Mutations in a minibinder against a Sphingomonas TonB-dependent receptor-like protein

The binder covers a largely hydrophobic surface of strands and loops, lined with leucine, phenylalanine and methionine and bordered by a strand whose backbone is open to pairing. This surface belongs to a TonB-dependent receptor-like beta-barrel domain-containing protein from Sphingomonas, and the sequence here may be a single domain of it. Nothing has been assayed: all structures and effects on binding are a model's predictions.

Target: MLQLWAENGTPMLGLGDRLFKFAGVANVGWDFTGGAQSGTIVDGRFTQYPNCVPFAFSIRNNFDNRGGGVQLNISGNTLTWSYPYPETDKAYKRPNTQFIYGIY

Starting binder: SNISARVERLGPGEFRYTLRVEGMRDITVRARLTAPGIYRLVVDGRNYRARADSEDELRQAAAVLFTRRVAERRGEEPSLRLFARIAWLLLNN

Predicted structure:
């Protein structure tokens, strides 16, 4: 349990009793998954504890304005990554993206 | 925006974490062990205390402080996404 206090001794609880438990990192996009529009990551840690919150955040991408960036969604034990456009022969429609995921 | 972090071990129980955010002055958190599992943290002249049972937990305490400081400088509320990104950077140094 993370405990943090301000100088006056007041607890800084806005982040609560939670620590990030990072489950992994993934790379998707043209150089990693080619033209694939979507895919999944199954990880039992997404529902490992009651009251945990699954998360996924991109931390690096080659997004440009001509294409849509990857969308990340977690339901149950499954993270789905998906691109909005079906075109599969256009690298700019599958911008390389690195994301982290886990529970909080 | 581009964010990077540096972790420096200054000695037993003494650490310095630096966060660089594009367009901002660097933010530094200095941590020093003061009792078993208790650290004093200093950022911008302000003191904080953290209970941390590992260096990973200490780095996440620092990530909270970085998150609040970045949000403050941007005039924003701190966000979970920013916290996760900073925590990841510190843990992978």
């Amino acid at each position: 349990m993370l405990q943090l206090w301000a100088e006056n001794g007041t607890p800084m609880l806005g982040l609560g009793d939670r620590l990030f438990k990072f489950a992994g990192v993934a790379n998707v996009g043209w150089d990693f998954t080619g033209g694939a529009q979507s895919g999944t990551i199954v990880d039992g840690r997404f529902t490992q504890y009651p009251n945990c919150v699954p998360f996924a955040f991109s931390i690096r991408n080659n997004f440009d304005n001509r294409g849509g960036g990857v969308q990340l969604n977690i339901s149950g034990n499954t993270l789905t990554w998906s691109y909005p456009y079906p075109e599969t022969d256009k690298a700019y429609k599958r911008p390389n993206t690195q994301f982290i995921y886990g529970i909080y | 925006s581009n964010i990077s972090a540096r972790v420096e071990r200054l000695g037993p129980g003494e650490f310095r974490y630096t966060l660089r955010v594009e367009g901002m002055r660097d933010i530094t958190v200095r941590a020093r062990l003061t009792a078993p599992g208790i650290y004093r943290l200093v950022v911008d002249g302000r003191n904080y205390r953290a209970r941390a049972d590992s260096e990973d937990e200490l780095r996440q305490a620092a990530a909270v402080l970085f998150t609040r400081r970045v949000a403050e400088r941007r005039g924003e509320e701190p966000s979970l996404r920013l916290f996760a990104r900073i925590a990841w950077l510190l843990l992978n140094n």

The 93-residue binder pairs its fifth strand with target residues Gln3 to Glu7 and lays two helices across the neighbouring hydrophobic side chains. Each mutant is made from and compared with the template, the best design so far. Mutations are always in the binder, and target residues are labelled as such.

The first mutant has asparagine in place of Arg81, a helix 2 residue that rests on target Phe57 and hydrogen-bonds to the backbone of target Ser58. It is a poorer predicted binder. Asparagine keeps both interactions, so the local contacts do not explain the result, although helix 1 loses some packing on target Leu15 and Phe20.

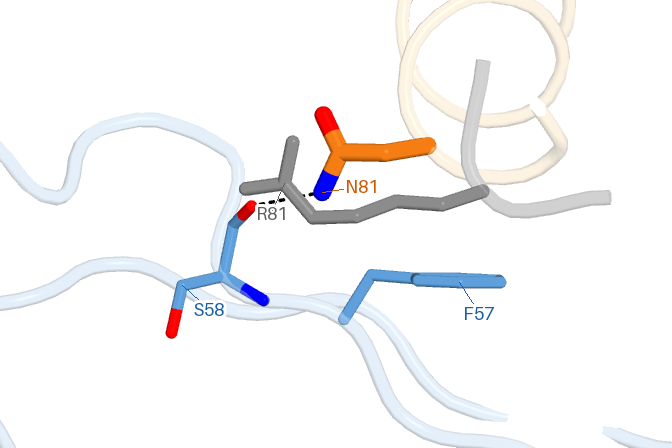
Asparagine (orange) in place of Arg81 (gray), with target Phe57 and Ser58 in blue. Here and below, any dashes link polar atoms that lie close in one sampled model; the text goes by what most predictions agree on, which may be fewer bonds.

Valine in place of Ala87 enlarges a helix 2 side chain that touches target Phe20 and Phe22. The predicted effect is negative. Valine keeps only target Phe22, and binder Gln60, Val64 and Leu80 lose some packing, suggesting that the branched side chain nudges both helices out of position.

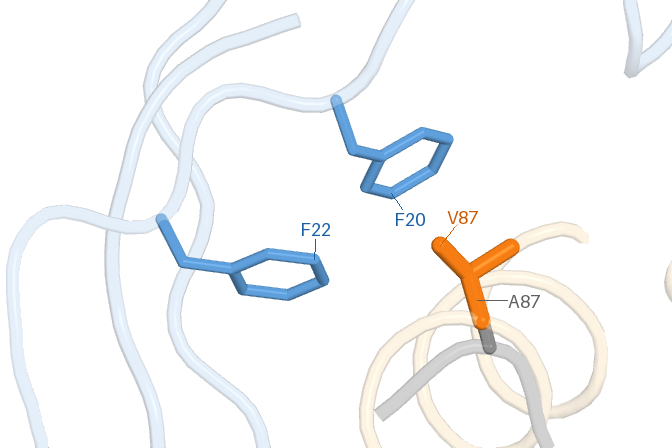
Valine in place of Ala87, beside target Phe20 and Phe22.

On strand 5, valine in place of Tyr48 removes a ring that lies against target Trp5, Ala6 and Met12. This mutant outperforms the template in silico and replaces it. Val48 keeps target Met12 and gains target Leu4, while binder Leu65 no longer packs against either. Valine is well suited to strands, and its compact shape may fit this hydrophobic spot better.

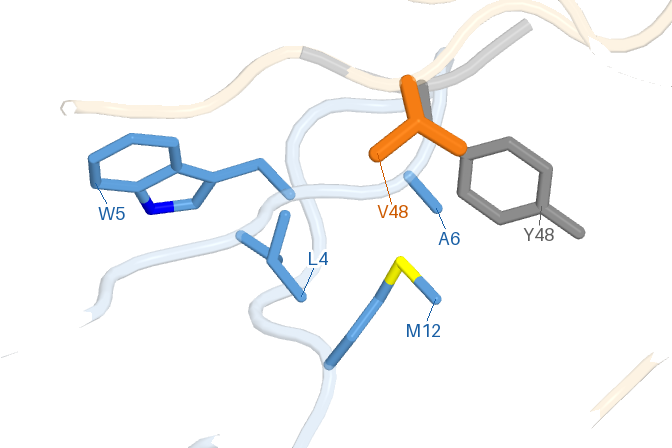
Valine in place of Tyr48, with target Leu4, Trp5, Ala6 and Met12.

Helix 1 next takes phenylalanine in place of Val64 and isoleucine in place of Arg68. Val64 contacts target Leu4 and Leu15, while Arg68 lies along target Met12 and hydrogen-bonds to the backbone of target Leu13. The pair is predicted to impair binding severely, and no reliable bound arrangement emerges. Crowding by the ring or loss of the hydrogen bond could be responsible.

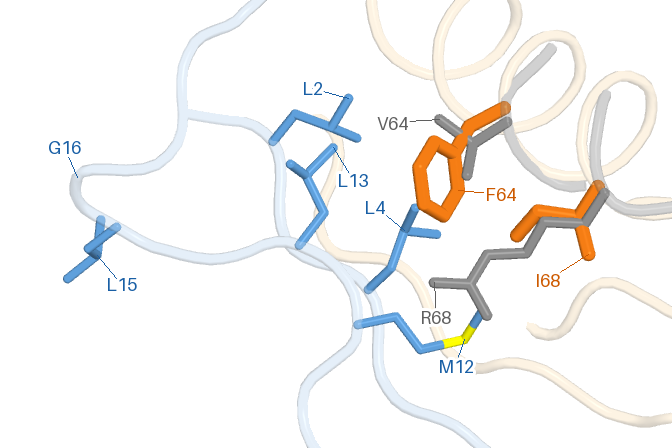
Phenylalanine in place of Val64 and isoleucine in place of Arg68, near target Leu4, Met12, Leu13 and Leu15.

Another mutant combines glutamate in place of Ala50, on strand 5, with phenylalanine in place of Leu65, on helix 1. Ala50 only grazes target Gln3, Leu4 and Trp5, as Leu65 does target Met12. It is expected to be a much weaker binder, and its position on the target is uncertain. A buried charge or an oversized ring might disrupt the strand pairing.

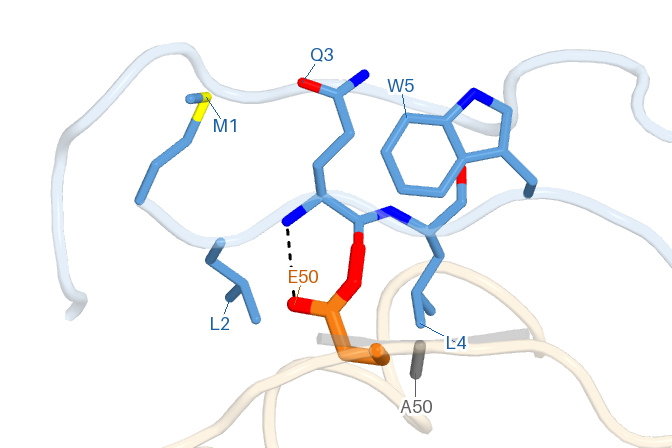
Glutamate in place of Ala50, alongside target Gln3, Leu4 and Trp5.

Valine in place of Arg68 comes together with valine in place of Ala84. The arginine engages target Met12 and Leu13, and the alanine, on helix 2, sits against target Phe20 and Phe57. The predicted effect is strongly negative, with no dependable pose. This mutant alone cannot separate the shortening of one side chain from the enlargement of the other.

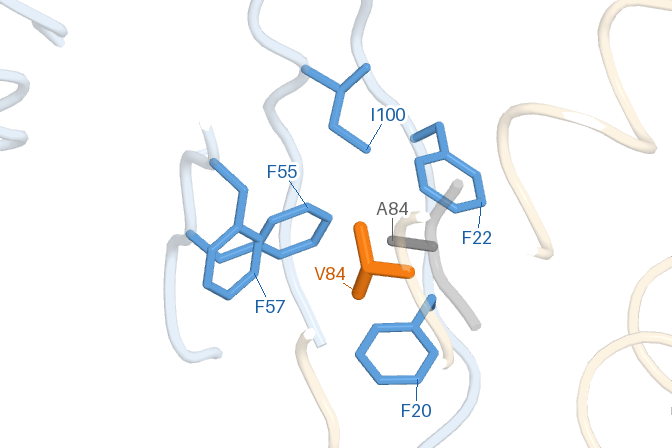
Valine in place of Ala84, among target Phe20, Phe22, Phe55 and Phe57.

Leucine in place of Arg49 alters a strand 5 residue that pairs with the backbone of target Trp5 and also packs against it. Predicted binding is essentially unchanged, and the template keeps arginine. Leucine preserves both interactions, probably because neither needs a positive charge.

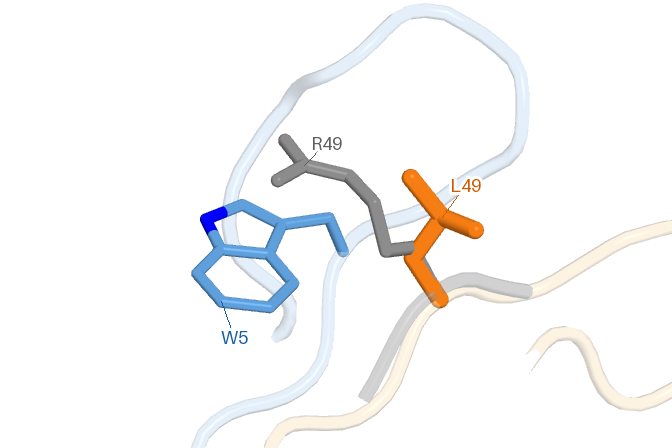
Leucine in place of Arg49, next to target Trp5.

The same strand then receives histidine in place of Arg49, the partner of target Trp5, and leucine in place of Ala50, which lightly brushes target Gln3 to Trp5. The mutant underperforms in silico. His49 keeps the pairing and adds target Glu7, and Leu50 meets target Leu4, but binder Arg68 loses its packing on target Met12. Added bulk may displace helix 1, though neither mutation is tested alone.

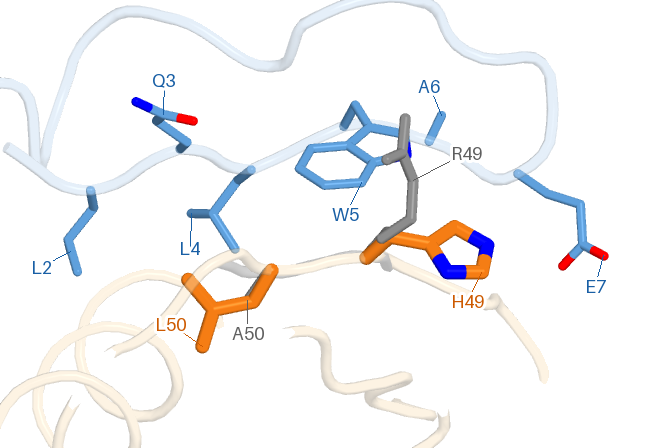
Histidine in place of Arg49 and leucine in place of Ala50, with target Leu4, Trp5 and Glu7.

Valine in place of Ala84 now appears alone, at the point where helix 2 meets target Phe20 and Phe57. The result is a far poorer predicted binder that cannot be placed with confidence. This mutation is thus enough for a large predicted loss, probably because the target's aromatic cluster leaves room for little more than a methyl group.

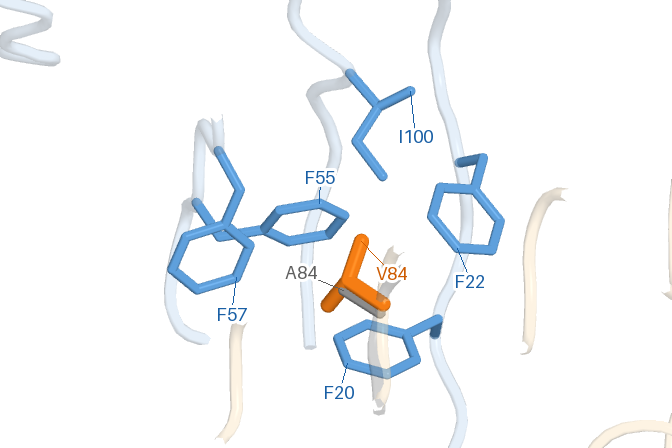
Valine in place of Ala84, laid onto the template's pose near target Phe20, Phe22 and Phe57.

Asparagine in place of Arg68 shortens the side chain that reaches target Met12 and the backbone of target Leu13. It is predicted to impair binding greatly, leaving no well-defined complex. As with isoleucine and valine here, the replacement probably lacks the reach to lie along the methionine and donate the hydrogen bond.

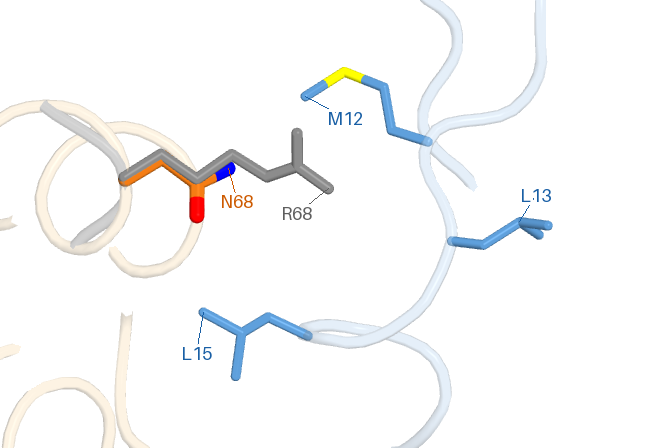
Asparagine in place of Arg68, laid onto the template's pose by target Met12, Leu13 and Leu15.

Early in helix 2, glutamate in place of Leu80 accompanies alanine in place of Arg81. Leu80 nestles among target Phe20, Phe57 and Tyr104, and Arg81 contacts target Phe57 and Ser58. The mutant underperforms by a wide margin in silico. Glu80 trades hydrophobic packing for a hydrogen bond to target Tyr104, while Ala81 retains target Phe57 but loses the backbone bond. A charge among aromatic rings is probably costly, though both mutations may contribute.

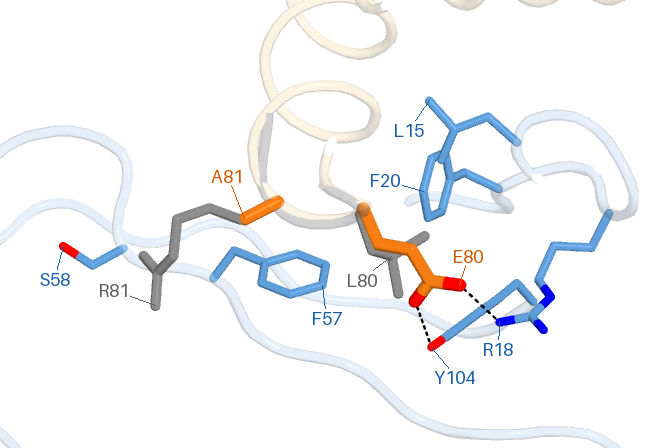
Glutamate in place of Leu80 and alanine in place of Arg81, with target Phe20, Phe57, Ser58 and Tyr104.

Phenylalanine in place of Ala87 puts a ring where a methyl group meets target Phe20 and Phe22. A much weaker binder is expected. The ring touches both, but binder Glu57 and Gln60 leave target Leu19, and the hydrogen bond from Gln60 to the target Phe20 backbone disappears. New contacts with target Met1 and Leu2 suggest that the bulk changes how helix 1 sits.

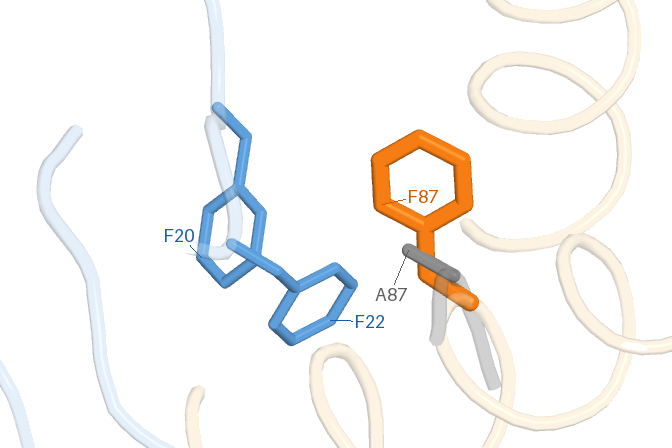
Phenylalanine in place of Ala87, against target Phe20 and Phe22.

In helix 1, glutamate in place of Ala61 changes a residue that packs against target Leu2. The predicted effect is sharply negative, and the binding mode is unresolved. A longer, charged side chain probably fits poorly in this close hydrophobic contact.

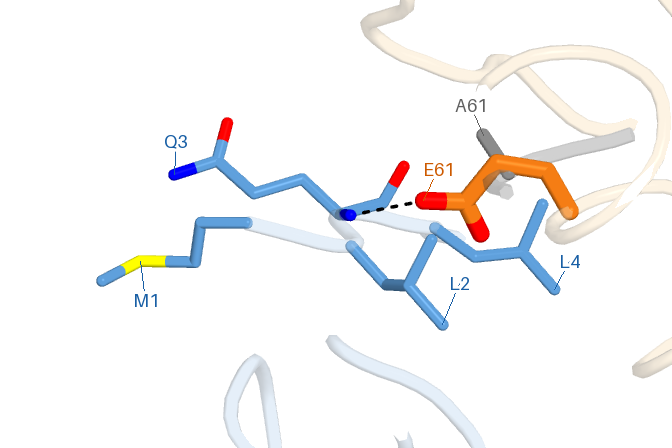
Glutamate in place of Ala61, near target Met1, Leu2, Gln3 and Leu4.

Phenylalanine in place of Gln60 is paired with leucine in place of Arg81. Gln60, on helix 1, touches target Leu19 and Phe20 and hydrogen-bonds to the latter's backbone, while Arg81 contacts target Phe57 and the target Ser58 backbone. This is a much poorer predicted binder. The pose shifts, bringing Phe60 against target Leu2 and Ile100 and leaving Leu81 without a consistent partner. Neither new side chain can hydrogen-bond, which may let the helices slide.

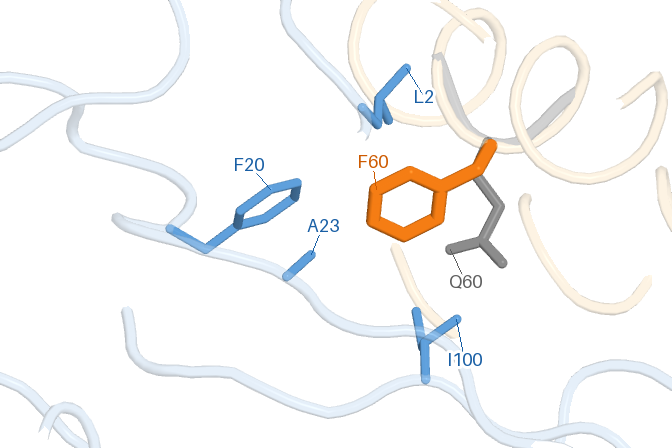
Phenylalanine in place of Gln60, with the template laid onto the new pose near target Leu2, Phe20 and Ile100.

Helix 2 takes tryptophan in place of Arg85 and valine in place of Leu91. Arg85 touches target Ile59 and hydrogen-bonds to its backbone, and Leu91 rests on target Phe22. The pair is predicted to improve binding, and both mutations enter the template. Trp85 packs against target Ile59 without the hydrogen bond, while Val91 makes no lasting target contact. The broad indole may cover the isoleucine better, or valine may relieve crowding, but their effects are not separated.

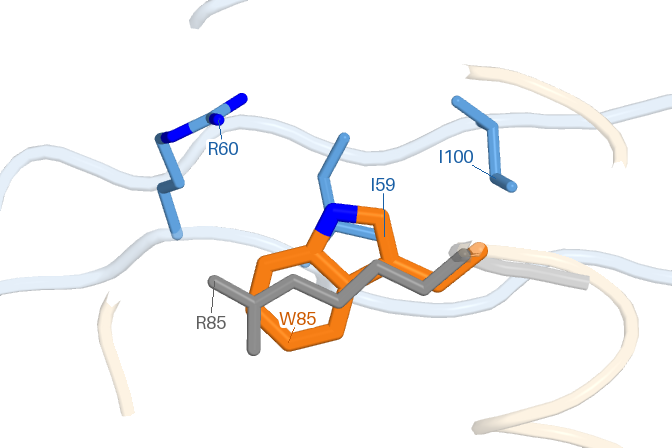
Tryptophan in place of Arg85, with target Ile59, Arg60 and Ile100.

Tyrosine in place of Ala87 again changes the residue facing target Phe20 and Phe22. The mutant greatly underperforms the new template in silico. Tyrosine contacts both rings, but binder Gln60 loses its packing and hydrogen bond with target Phe20, and binder Val64 loses target Leu15. As with valine and phenylalanine, extra volume here seems to cost contacts along helix 1.

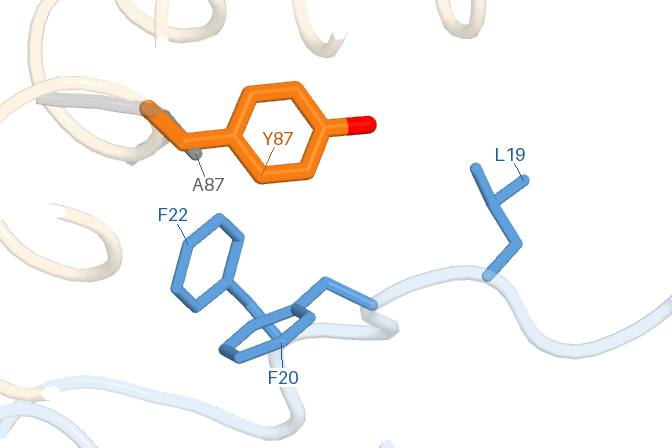
Tyrosine in place of Ala87, beside target Leu19, Phe20 and Phe22.

The best design carries valine in place of Tyr48, tryptophan in place of Arg85 and valine in place of Leu91. It is a far better predicted binder than the starting design, and its interface is modelled with confidence.

Final binder: SNISARVERLGPGEFRYTLRVEGMRDITVRARLTAPGIYRLVVDGRNVRARADSEDELRQAAAVLFTRRVAERRGEEPSLRLFAWIAWLLVNN

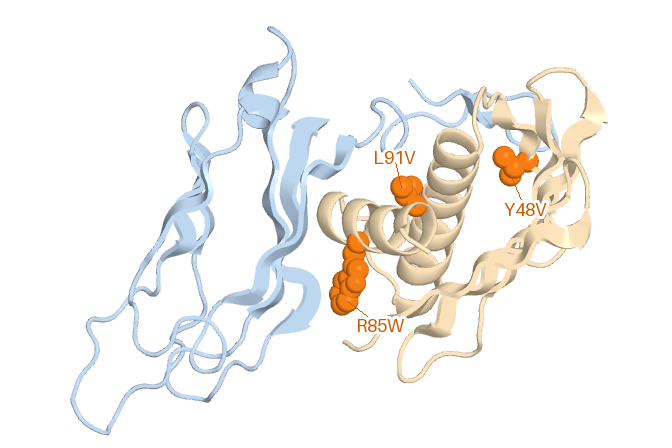
The final complex, with the target in pale blue, the binder in pale orange and the mutated side chains as orange spheres.

Against this target, the predictions favor a binder whose residues 47, 49 and 51 pair with the backbone of target Glu7, Trp5 and Gln3. Position 48 suits a compact hydrophobic residue against target Leu4 and Met12, while position 49 accepts arginine or leucine. On the helices, the favored design keeps Val64, Leu80, Phe83 and Trp88 over the target's leucines and aromatic rings, along with the long polar Gln60, Arg68 and Arg81, which reach the target backbone. Trp85 and Val91 are supported only as a pair.

The predictions also favor alanine at binder positions 84 and 87, facing the target's phenylalanines, and at 61, facing target Leu2. They argue against enlarging 84 or 87, placing glutamate at 61 or shortening Arg68. Double mutants add less certain warnings against charge at 50 or 80 and extra bulk at 50, 60, 64 or 65.